A phenylalanine on a loop forms the most distinctive feature of this site, with an aspartate and a cysteine just before it in the chain. It belongs to ribosome-binding factor A from Oscillospiraceae, a member of a protein family that helps the small ribosomal subunit mature. Both the structures and the binding effects described here were inferred by computation, and none was observed in an experiment.

Target sequence: MASTKIERLNEDIKRELISIVSQMKDPRLDCFLTIMRVETAPDLTNAKVHISVLEGDQACEDAIKALKKGQGFIRGELSKRLHIKRSPEFTFVKDEGAAYAQKINEILRNINKNDN

The binder was a nanobody, numbered here sequentially along its chain.

Starting binder sequence: QVQLVESGGGLVQAGDSLRLSCAASGLTFSTRAMGWFRQAPGREREFVASISRSGSTAYGTDSVKGRFAISRDNAKNTMYLQMNSLKPEDTAVYYCAAKIGTVLSPESIYWGQGTQVTVSS

Modelled complex:
Amino acid sequence: MASTKIERLNEDIKRELISIVSQMKDPRLDCFLTIMRVETAPDLTNAKVHISVLEGDQACEDAIKALKKGQGFIRGELSKRLHIKRSPEFTFVKDEGAAYAQKINEILRNINKNDN
Amino acid sequence: QVQLVESGGGLVQAGDSLRLSCAASGLTFSTRAMGWFRQAPGREREFVASISRSGSTAYGTDSVKGRFAISRDNAKNTMYLQMNSLKPEDTAVYYCAAKIGTVLSPESIYWGQGTQVTVSS
């Protein structure tokens, strides 16, 4: 499997996860949450999803619990959207770096420069 | 369509208070959390405070926590930032933001135009 194929899959999963998770109503997800990256295992059975929450570590842990509880819904929706028989099993983790501050700045730069 | 309008900025002296308002329209049922951000000249925009639909609050730094208080009036679809004991370091353009979806993305966050707060020593 070429690394470009896995990279495309990671981006496709990330895009769909953003949409799917945005539909979830668990109040623990009522925060400024960002999906930083998705890392799918080469055998496609598992994927790690890195989460950042502006409100801090406790809010991030609570959001991860909500995402874990919703895994069945997330996987079901993902299979339909990507037209695959079986979604990978997701592990939601806190993003380890200072990257969430950089992610917010990236979002801000993109939004401020767009006319639409 | 979603519109956010900030008001309440101005020029004040150190130690003064200001109350910022952010009125939202076109957003009543899809707004989940709202927040305040600020940007000083030559610096990156930074997180100041957020409030969930249910009223849970968070603050960006300890310096802001205890001096600033975020609140919301869901019946008026308006968010407030009470800023007490203002310091010259608080000088910035303050932006309100509302997110539509659960996950931040360019398509899921709306920004106001900003209101200037200037604190002279």

The aromatic residue is the target's F32. Close by are the acidic residues D30 and E55 and the hydrophobic L54. To one side lies a greasy patch made by I18, V21 and L33; to the other, a helix presents I107, L108, R109 and I111. In the starting model, the binder's A33, F37, S50, K99 and L104 all touched F32. Its A33 and R53 made backbone hydrogen bonds to D30, and its E44 formed a salt bridge with R109. This starting binder was the first lead.

## Variant 1: positions 52 and 97

The replacements were S to I at position 52, in CDR2, and A to P at position 97, in CDR3. S52 packed against the target's D30, while A97 made only slight contact with F32.

If you made both replacements, predicted binding stayed put, so the starting binder remained the current lead. I52 still lay against D30, and P97 had no lasting contact with the target. Elsewhere, K99 lost its packing on C31, and the T102 side chain lost its hydrogen bond to the backbone of V21. A likely reason for the lack of gain is that a hydrophobic isoleucine has little to offer a charged aspartate.

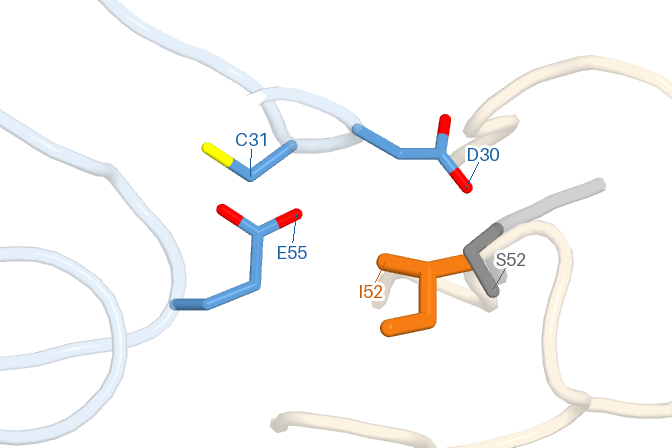
Close-up of S to I at position 52, with the old side chain in gray, the new one in orange and the target's D30, C31 and E55 in blue. Throughout, dashed lines are the polar contacts of just the one model drawn; a bond that most other predictions lack is treated as absent in the text.

## Variant 2: positions 53 and 102

This variant combined R to K at position 53, in CDR2, with T to V at position 102, in CDR3. R53 packed on D30 and hydrogen-bonded to it through its backbone. T102 packed on V21, S22 and L29. Its side chain hydrogen-bonded to the backbones of V21 and M24, and its own backbone bonded to S22.

Incorporating the pair was predicted to boost affinity, and the variant became the current lead. K53 kept the backbone hydrogen bond but not the packing. V102 kept all its packing and lost the hydrogen bonds. Nearby, P106 now met N110 and I109 met F32. Valine probably suited V21 and L29 because all three are hydrophobic, though the two replacements were not separated.

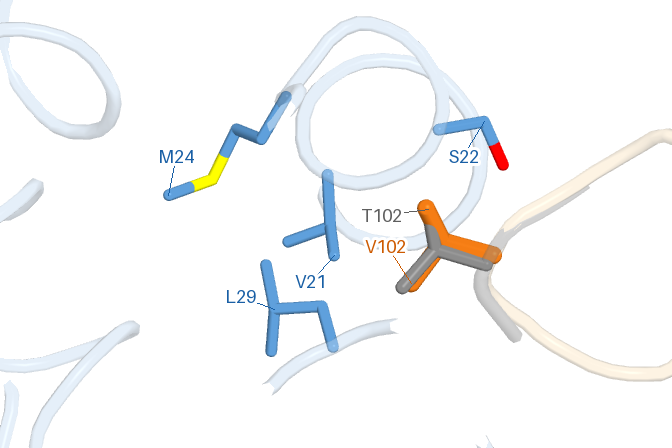
Close-up of T to V at position 102, beside the target's V21, S22, M24 and L29.

## Variant 3: positions 52 and 57

Two CDR2 replacements came next: S to T at position 52 and T to S at position 57. S52 packed on D30, whereas T57 had no steady contact with the target.

S to T at 52 with T to S at 57, the computed call: better. The variant became the current lead. T52 stayed against D30, and S57 remained out of contact. F47 and Y59 both gained packing on E55, while A58 lost its packing there and I109 let go of F32. Threonine keeps serine's hydroxyl and adds a methyl group, which may suit the spot beside D30. The contacts do not show which replacement mattered.

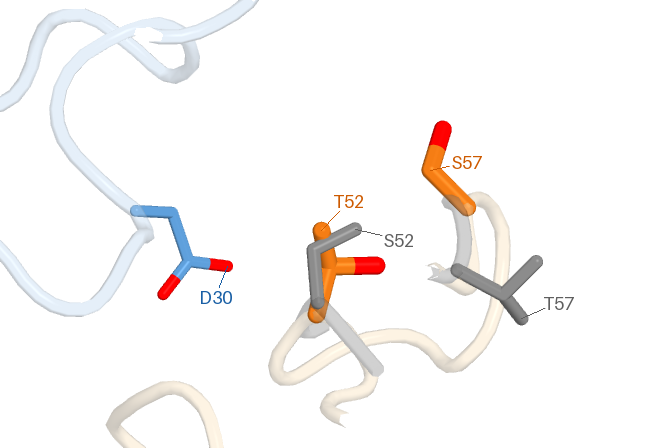
Close-up of S to T at position 52 and T to S at position 57, with the target's D30.

## Variant 4: positions 33 and 103

Here A became V at position 33, in CDR1, and V became L at position 103, in CDR3. A33 packed on D30 and F32 and made a backbone hydrogen bond to D30. V103 sat among I18, V21, L33, T34 and I35.

If you made these replacements, binding was predicted to go down, and the variant was set aside. V33 touched D30, C31 and F32 but lost its backbone hydrogen bond. L103 kept only I18. The R32 side chain also lost its hydrogen bond to the backbone of S22. A new salt bridge from K53 to D30, and new packing by Y59 on A59 and L104 on L54, did not make up for this. Leucine, though just as greasy, is larger than valine and probably filled the hydrophobic patch less neatly.

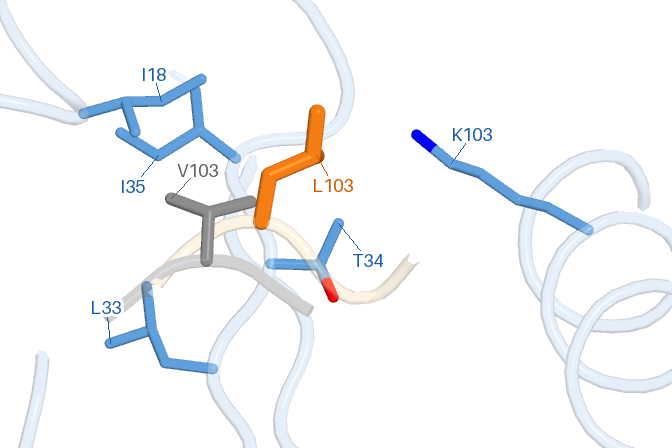
Close-up of V to L at position 103, the old binder laid onto the new pose, with the target's I18, L33, T34, I35 and K103.

## Variant 5: positions 101 and 109

Both replacements fell in CDR3: G to I at position 101 and I to P at position 109. G101 only grazed S22, and I109 packed on I111.

Incorporating them was predicted to reduce affinity by a large margin, so the current lead was unchanged. I101 did pack on S22, and P109 still met I111, but the whole pose moved. A33 lost both its packing on D30 and its backbone hydrogen bond to it, and R32 lost its bond to the S22 backbone. K99 gained a side-chain hydrogen bond to the backbone of L29. The bulk of isoleucine where glycine had been may have forced the shift, although proline could have contributed.

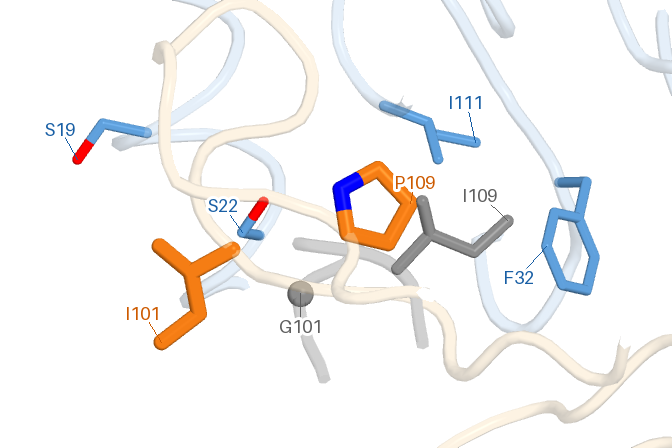
Close-up of G to I at position 101 and I to P at position 109, near the target's S19, S22, F32 and I111.

## Variant 6: positions 32, 50 and 59

Three replacements were made together: R to Y at position 32 in CDR1, and S to G at position 50 and Y to W at position 59, both in CDR2. The R32 side chain hydrogen-bonded to the backbone of S22. S50 packed on F32 and E55 and hydrogen-bonded to E55, which Y59 also touched.

R to Y at 32, S to G at 50 and Y to W at 59, the predicted call: much worse. The current lead stood. Y32 and G50 had no steady contact, while W59 packed on E55 and A59. A33 lost its backbone hydrogen bond to D30, and both A33 and L104 came away from F32. The gains were a K53 salt bridge with D30, F47 on F32 and P106 on I107. Glycine has no side chain with which to replace serine's contacts, a likely part of the loss.

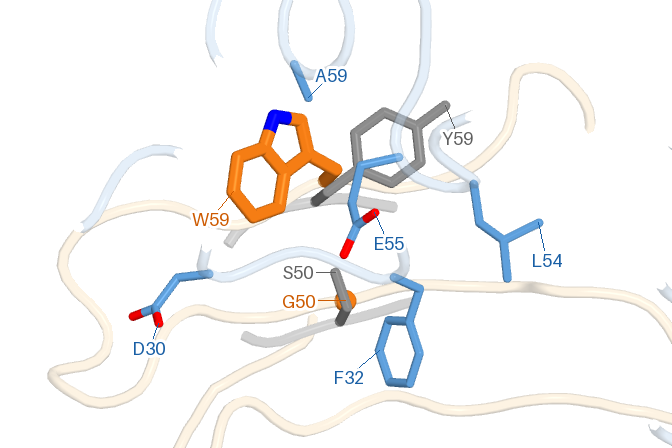
Close-up of Y to W at position 59 and S to G at position 50, with the target's D30, F32, L54, E55 and A59.

## Variant 7: positions 53, 104 and 109

K to D at position 53, in CDR2, was joined by L to F at position 104 and I to F at position 109, both in CDR3. K53 made a backbone hydrogen bond to D30. L104 packed on F32, L33 and I107 and paired backbone to backbone with L33. I109 packed on I111.

If you made all three, predicted binding went down sharply, and the variant was not carried forward. The modelling gave no reliable placement, so the new contacts cannot be described. One plausible problem is charge: an aspartate at 53 would bring a second negative group near D30. The two phenylalanines cannot be judged separately.

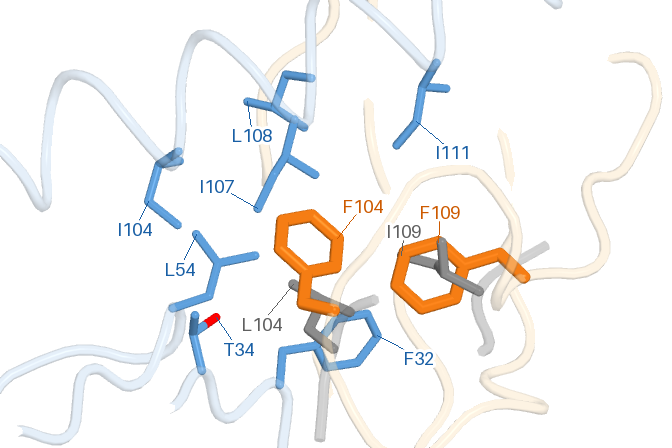
Close-up of L to F at position 104 and I to F at position 109, with the target's F32, T34, L54, I104, I107, L108 and I111.

## Variant 8: positions 34 and 104

This variant carried M to I at position 34, in CDR1, and L to I at position 104, in CDR3. M34 made slight contact with F32. L104 packed on F32, L33 and I107 and held its backbone pairing with L33.

Incorporating both was predicted to reduce affinity, leaving the current lead in place. Yet I34 still brushed F32, and I104 kept every contact leucine had made. The contacts therefore do not explain the decline.

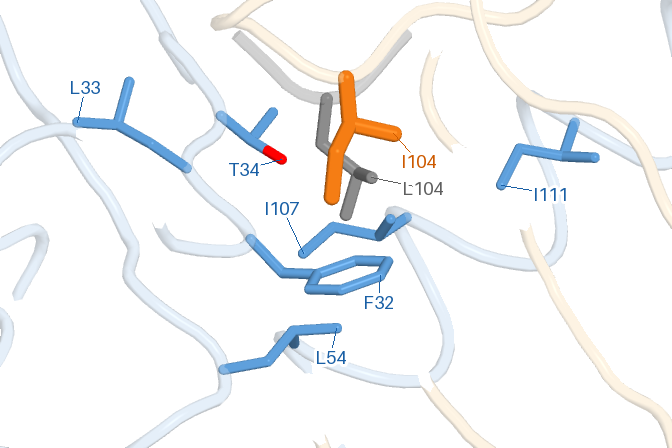
Close-up of L to I at position 104, among the target's F32, L33, T34, L54, I107 and I111.

## Variant 9: positions 50 and 103

S became P at position 50, in CDR2, and V became I at position 103, in CDR3. S50 packed on F32 and E55 and hydrogen-bonded to E55. V103 rested on I18, V21, L33, T34 and I35.

S to P at 50 with V to I at 103, the computed call: far worse. The current lead held. P50 touched only E55, having lost F32 and the hydrogen bond. I103 kept its neighbors except T34. Proline's side chain cannot form hydrogen bonds, which probably hurt beside the acidic E55, but the effect of isoleucine was not isolated.

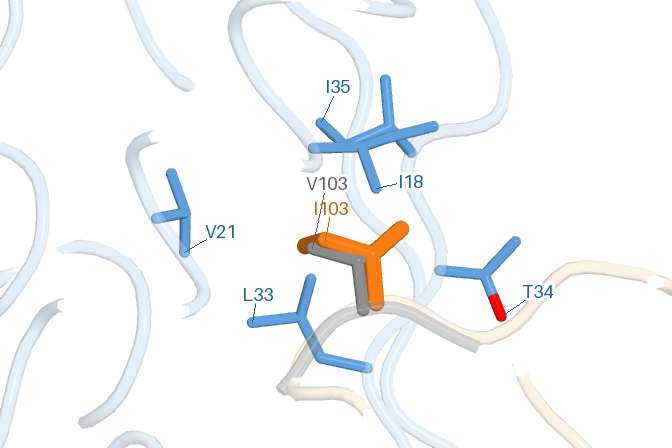
Close-up of V to I at position 103, with the target's I18, V21, L33, T34 and I35.

## Variant 10: positions 50, 104 and 109

The replacements were S to R at position 50 in CDR2, plus L to A at position 104 and I to P at position 109 in CDR3. S50 touched F32 and E55, with a hydrogen bond to the latter. L104 packed on F32, L33 and I107 and paired with the L33 backbone, and I109 packed on I111.

If you made this set, binding was expected to go down by a wide margin, so the lead did not change. R50 looked productive: it formed a salt bridge with E55, packed on E55 and F32, and hydrogen-bonded through its side chain to the backbone of D30. P109 moved to F32 and L54. But A104 made only slight contacts with K14, I18, T34 and I35, and the pose shifted. R45 and Y95 gained contacts on the helix, while R32 lost the S22 backbone and A33 lost F32 and its bond to D30. Alanine was probably too small to replace leucine's hydrophobic contact.

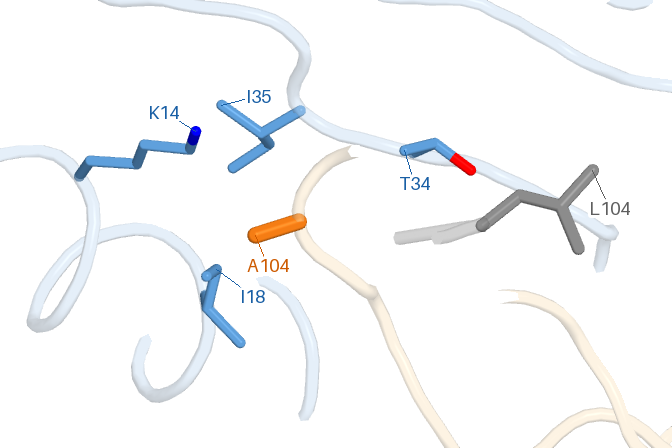
Close-up of L to A at position 104, the old binder laid onto the new pose, with the target's K14, I18, T34 and I35.

## Variant 11: positions 52 and 106

T to I at position 52, in CDR2, was paired with P to Y at position 106, in CDR3. T52 packed on D30, and P106 packed on N110.

Incorporating the two was predicted to reduce affinity, and the current lead stayed. I52 still packed on D30 and Y106 still packed on N110, so the contacts offer no clear reason.

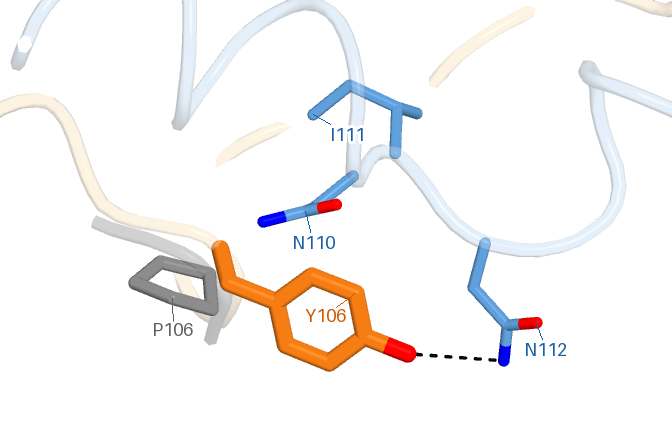
Close-up of P to Y at position 106, near the target's N110, I111 and N112.

## Variant 12: positions 33 and 52

This variant joined A to V at position 33, in CDR1, with T to I at position 52, in CDR2. A33 packed on D30 and F32 and made a backbone hydrogen bond to D30, against which T52 also packed.

A to V at 33 with T to I at 52, the predicted call: much worse. It was not carried forward. Both new residues kept the packing of the old ones, but A33's backbone hydrogen bond to D30 was gone, as was K53's. R32 also lost its bond to the S22 backbone. K53 formed a salt bridge with D30 instead, Y59 reached A59 and I109 reached F32. Valine's extra bulk may have kept the backbone from D30, as it may have done in variant 4.

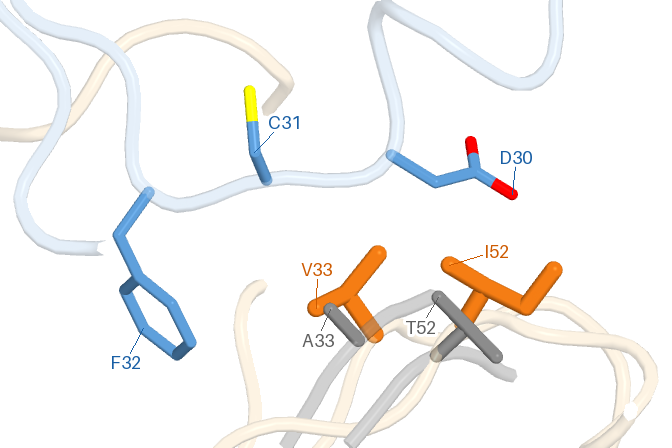
Close-up of A to V at position 33 and T to I at position 52, around the target's D30, C31 and F32.

## Variant 13: positions 99, 103 and 105

Three CDR3 replacements were combined: K to S at position 99, V to I at position 103 and S to W at position 105. K99 packed on C31 and F32, and its side chain hydrogen-bonded to the C31 backbone. V103 lay on I18, V21, L33, T34 and I35, and S105 had no steady contact.

If you made these replacements, predicted binding went down heavily, and the current lead remained. S99 kept only F32, and I103 kept only T34. W105 packed on T34, M36 and K103 as the pose shifted. R45 gained a backbone hydrogen bond to N105 and Y59 gained A59, but A33 lost D30 and R32 lost the S22 backbone. Serine is much shorter than lysine and probably could not span the same distance.

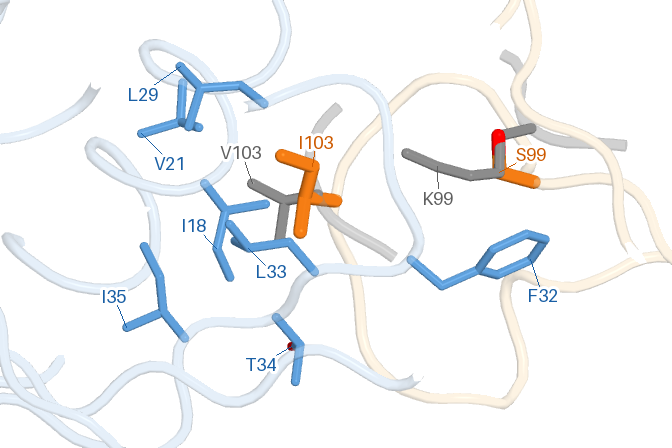
Close-up of V to I at position 103 and K to S at position 99, with the target's I18, V21, L29, F32, L33, T34 and I35.

## Variant 14: positions 35, 50 and 101

G became S at position 35 in CDR1, S became D at position 50 in CDR2, and G became L at position 101 in CDR3. G35 barely met F32, and G101 barely met S22. S50 packed on F32 and E55 and hydrogen-bonded to E55.

Incorporating all three was predicted to reduce affinity greatly, so the lead was kept. No trustworthy pose emerged, and the new contacts are unknown. An aspartate at 50 would probably be repelled by E55, since both are negatively charged.

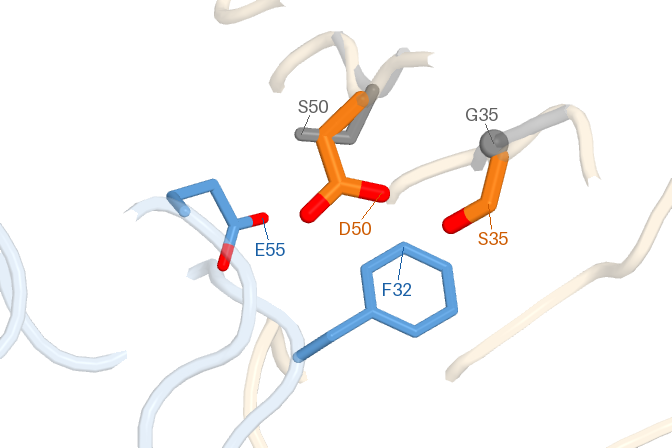
Close-up of S to D at position 50 and G to S at position 35, the variant laid onto the earlier design's pose, with the target's F32 and E55.

## Variant 15: positions 28, 35 and 105

The replacements were T to A at position 28 and G to F at position 35, both in CDR1, and S to T at position 105, in CDR3. T28 and S105 had no steady contact, and G35 only skimmed F32.

T to A at 28, G to F at 35 and S to T at 105, the computed call: better. The variant became the current lead. F35 packed on F32, L54 and E55, T105 lightly touched I107, and A28 stayed out of contact. The pose shifted: Q39 gained a hydrogen bond to N112, and Y59 gained packing on Q58 and A59. The cost was A33's contacts with D30 and R32's bond to the S22 backbone. An aromatic side chain suits hydrophobic F32 and L54, the likeliest source of the gain, though the replacements came together.

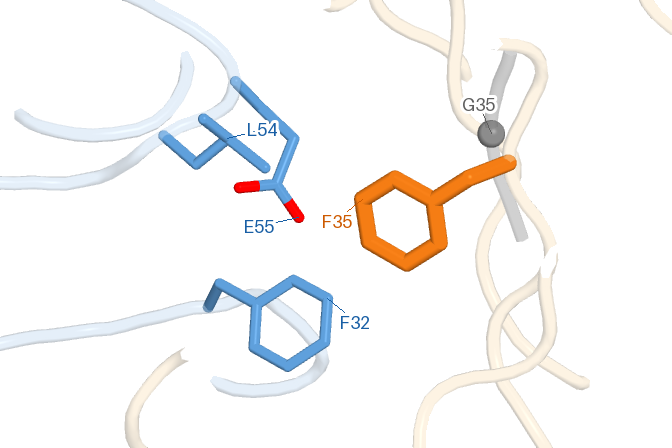
Close-up of G to F at position 35, against the target's F32, L54 and E55.

## Variant 16: positions 50 and 59

Two CDR2 replacements followed: S to Y at position 50 and Y to W at position 59. In the shifted pose, S50 made only slight contact with E55. Y59 packed on E55, Q58 and A59 and hydrogen-bonded to D62.

If you made both, binding was predicted to go down steeply, and the current lead was retained. The binder could not be placed with confidence, so no new contacts can be given. Tryptophan lacks tyrosine's hydroxyl, a possible handicap beside D62, but the change at 50 may have mattered as much.

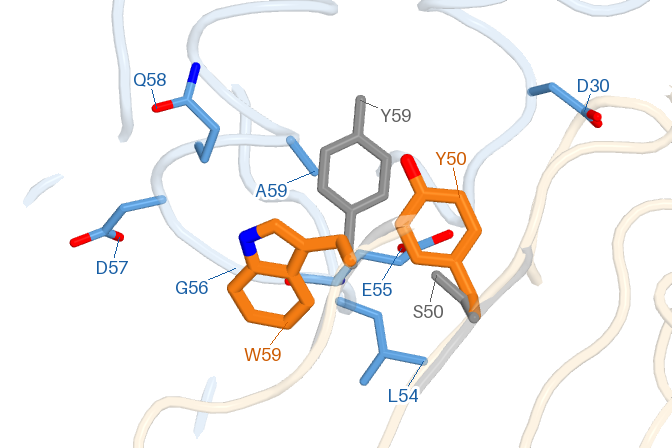
Close-up of Y to W at position 59 and S to Y at position 50, the variant laid onto the earlier design's pose, with the target's D30, L54, E55, G56, D57, Q58 and A59.

## Variant 17: positions 50, 53 and 108

S to T at position 50 and K to R at position 53, in CDR2, were combined with S to N at position 108, in CDR3. S50 lightly touched E55, and S108 lightly touched F32. K53 packed on D30 and made a backbone hydrogen bond to it.

Incorporating this trio was predicted to reduce affinity by a large amount, and it was not adopted. Again the model settled on no dependable pose. These are modest changes, and arginine keeps lysine's positive charge, so the cause remains unclear.

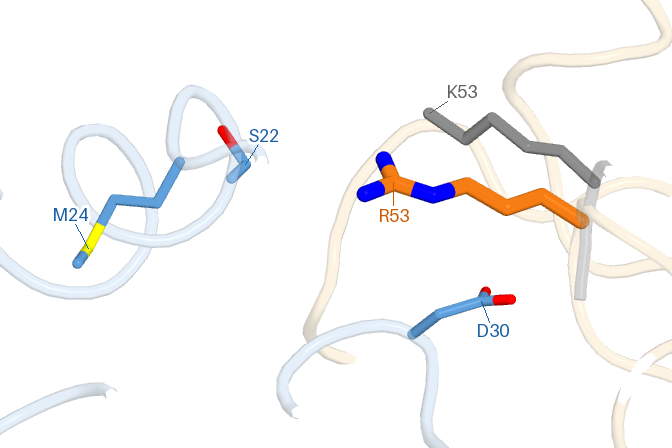
Close-up of K to R at position 53, with the target's S22, M24 and D30.

## The final design

The best design overall was variant 15, which also carried the replacements from variants 2 and 3. It was predicted to bind far better than the starting binder, with a confidently modelled interface.

Final binder sequence: QVQLVESGGGLVQAGDSLRLSCAASGLAFSTRAMFWFRQAPGREREFVASITKSGSSAYGTDSVKGRFAISRDNAKNTMYLQMNSLKPEDTAVYYCAAKIGVVLTPESIYWGQGTQVTVSS

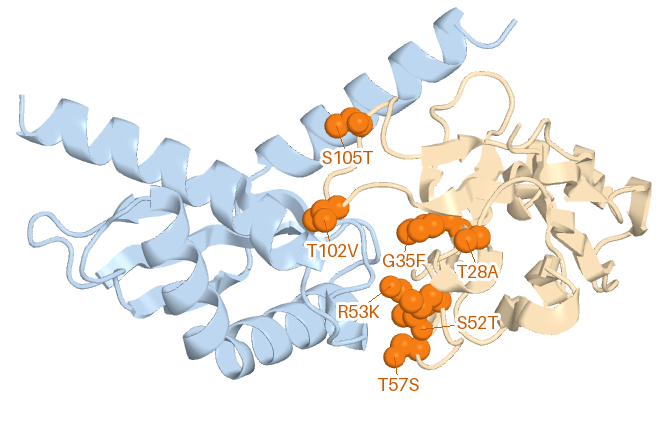
The whole final complex, with the target in pale blue, the binder in pale orange and the side chains that differ from the start as orange spheres.

## What this target wants from a binder

The predictions favor a hydrophobic center around F32 and L54. F35, F37, F47 and L104 supply it in the final model. Position 104 seems to want leucine: isoleucine, alanine and phenylalanine all appeared in weaker variants, though never alone. Valine at 102 and 103 suits the patch around I18 and L33, and neither leucine nor isoleucine at 103 appeared in an improved variant.

Around this center, polar and charged partners are favored. Threonine at 52 and lysine at 53 serve D30, and tyrosine at 59 serves E55 and D62. Lysine at 99 covers C31 and F32. On the helix side, E44 pairs with R109, R45 with N112 and D115, and Q39 with N112, while W111 packs on L108 and I111.

The predictions advise against altering serine at 50, since all six substitutes tried there came in much weaker variants. They also disfavor valine at 33, bulky residues at 101 and added negative charge near D30 or E55. Because every variant combined replacements, these are leanings for single positions, not settled rules.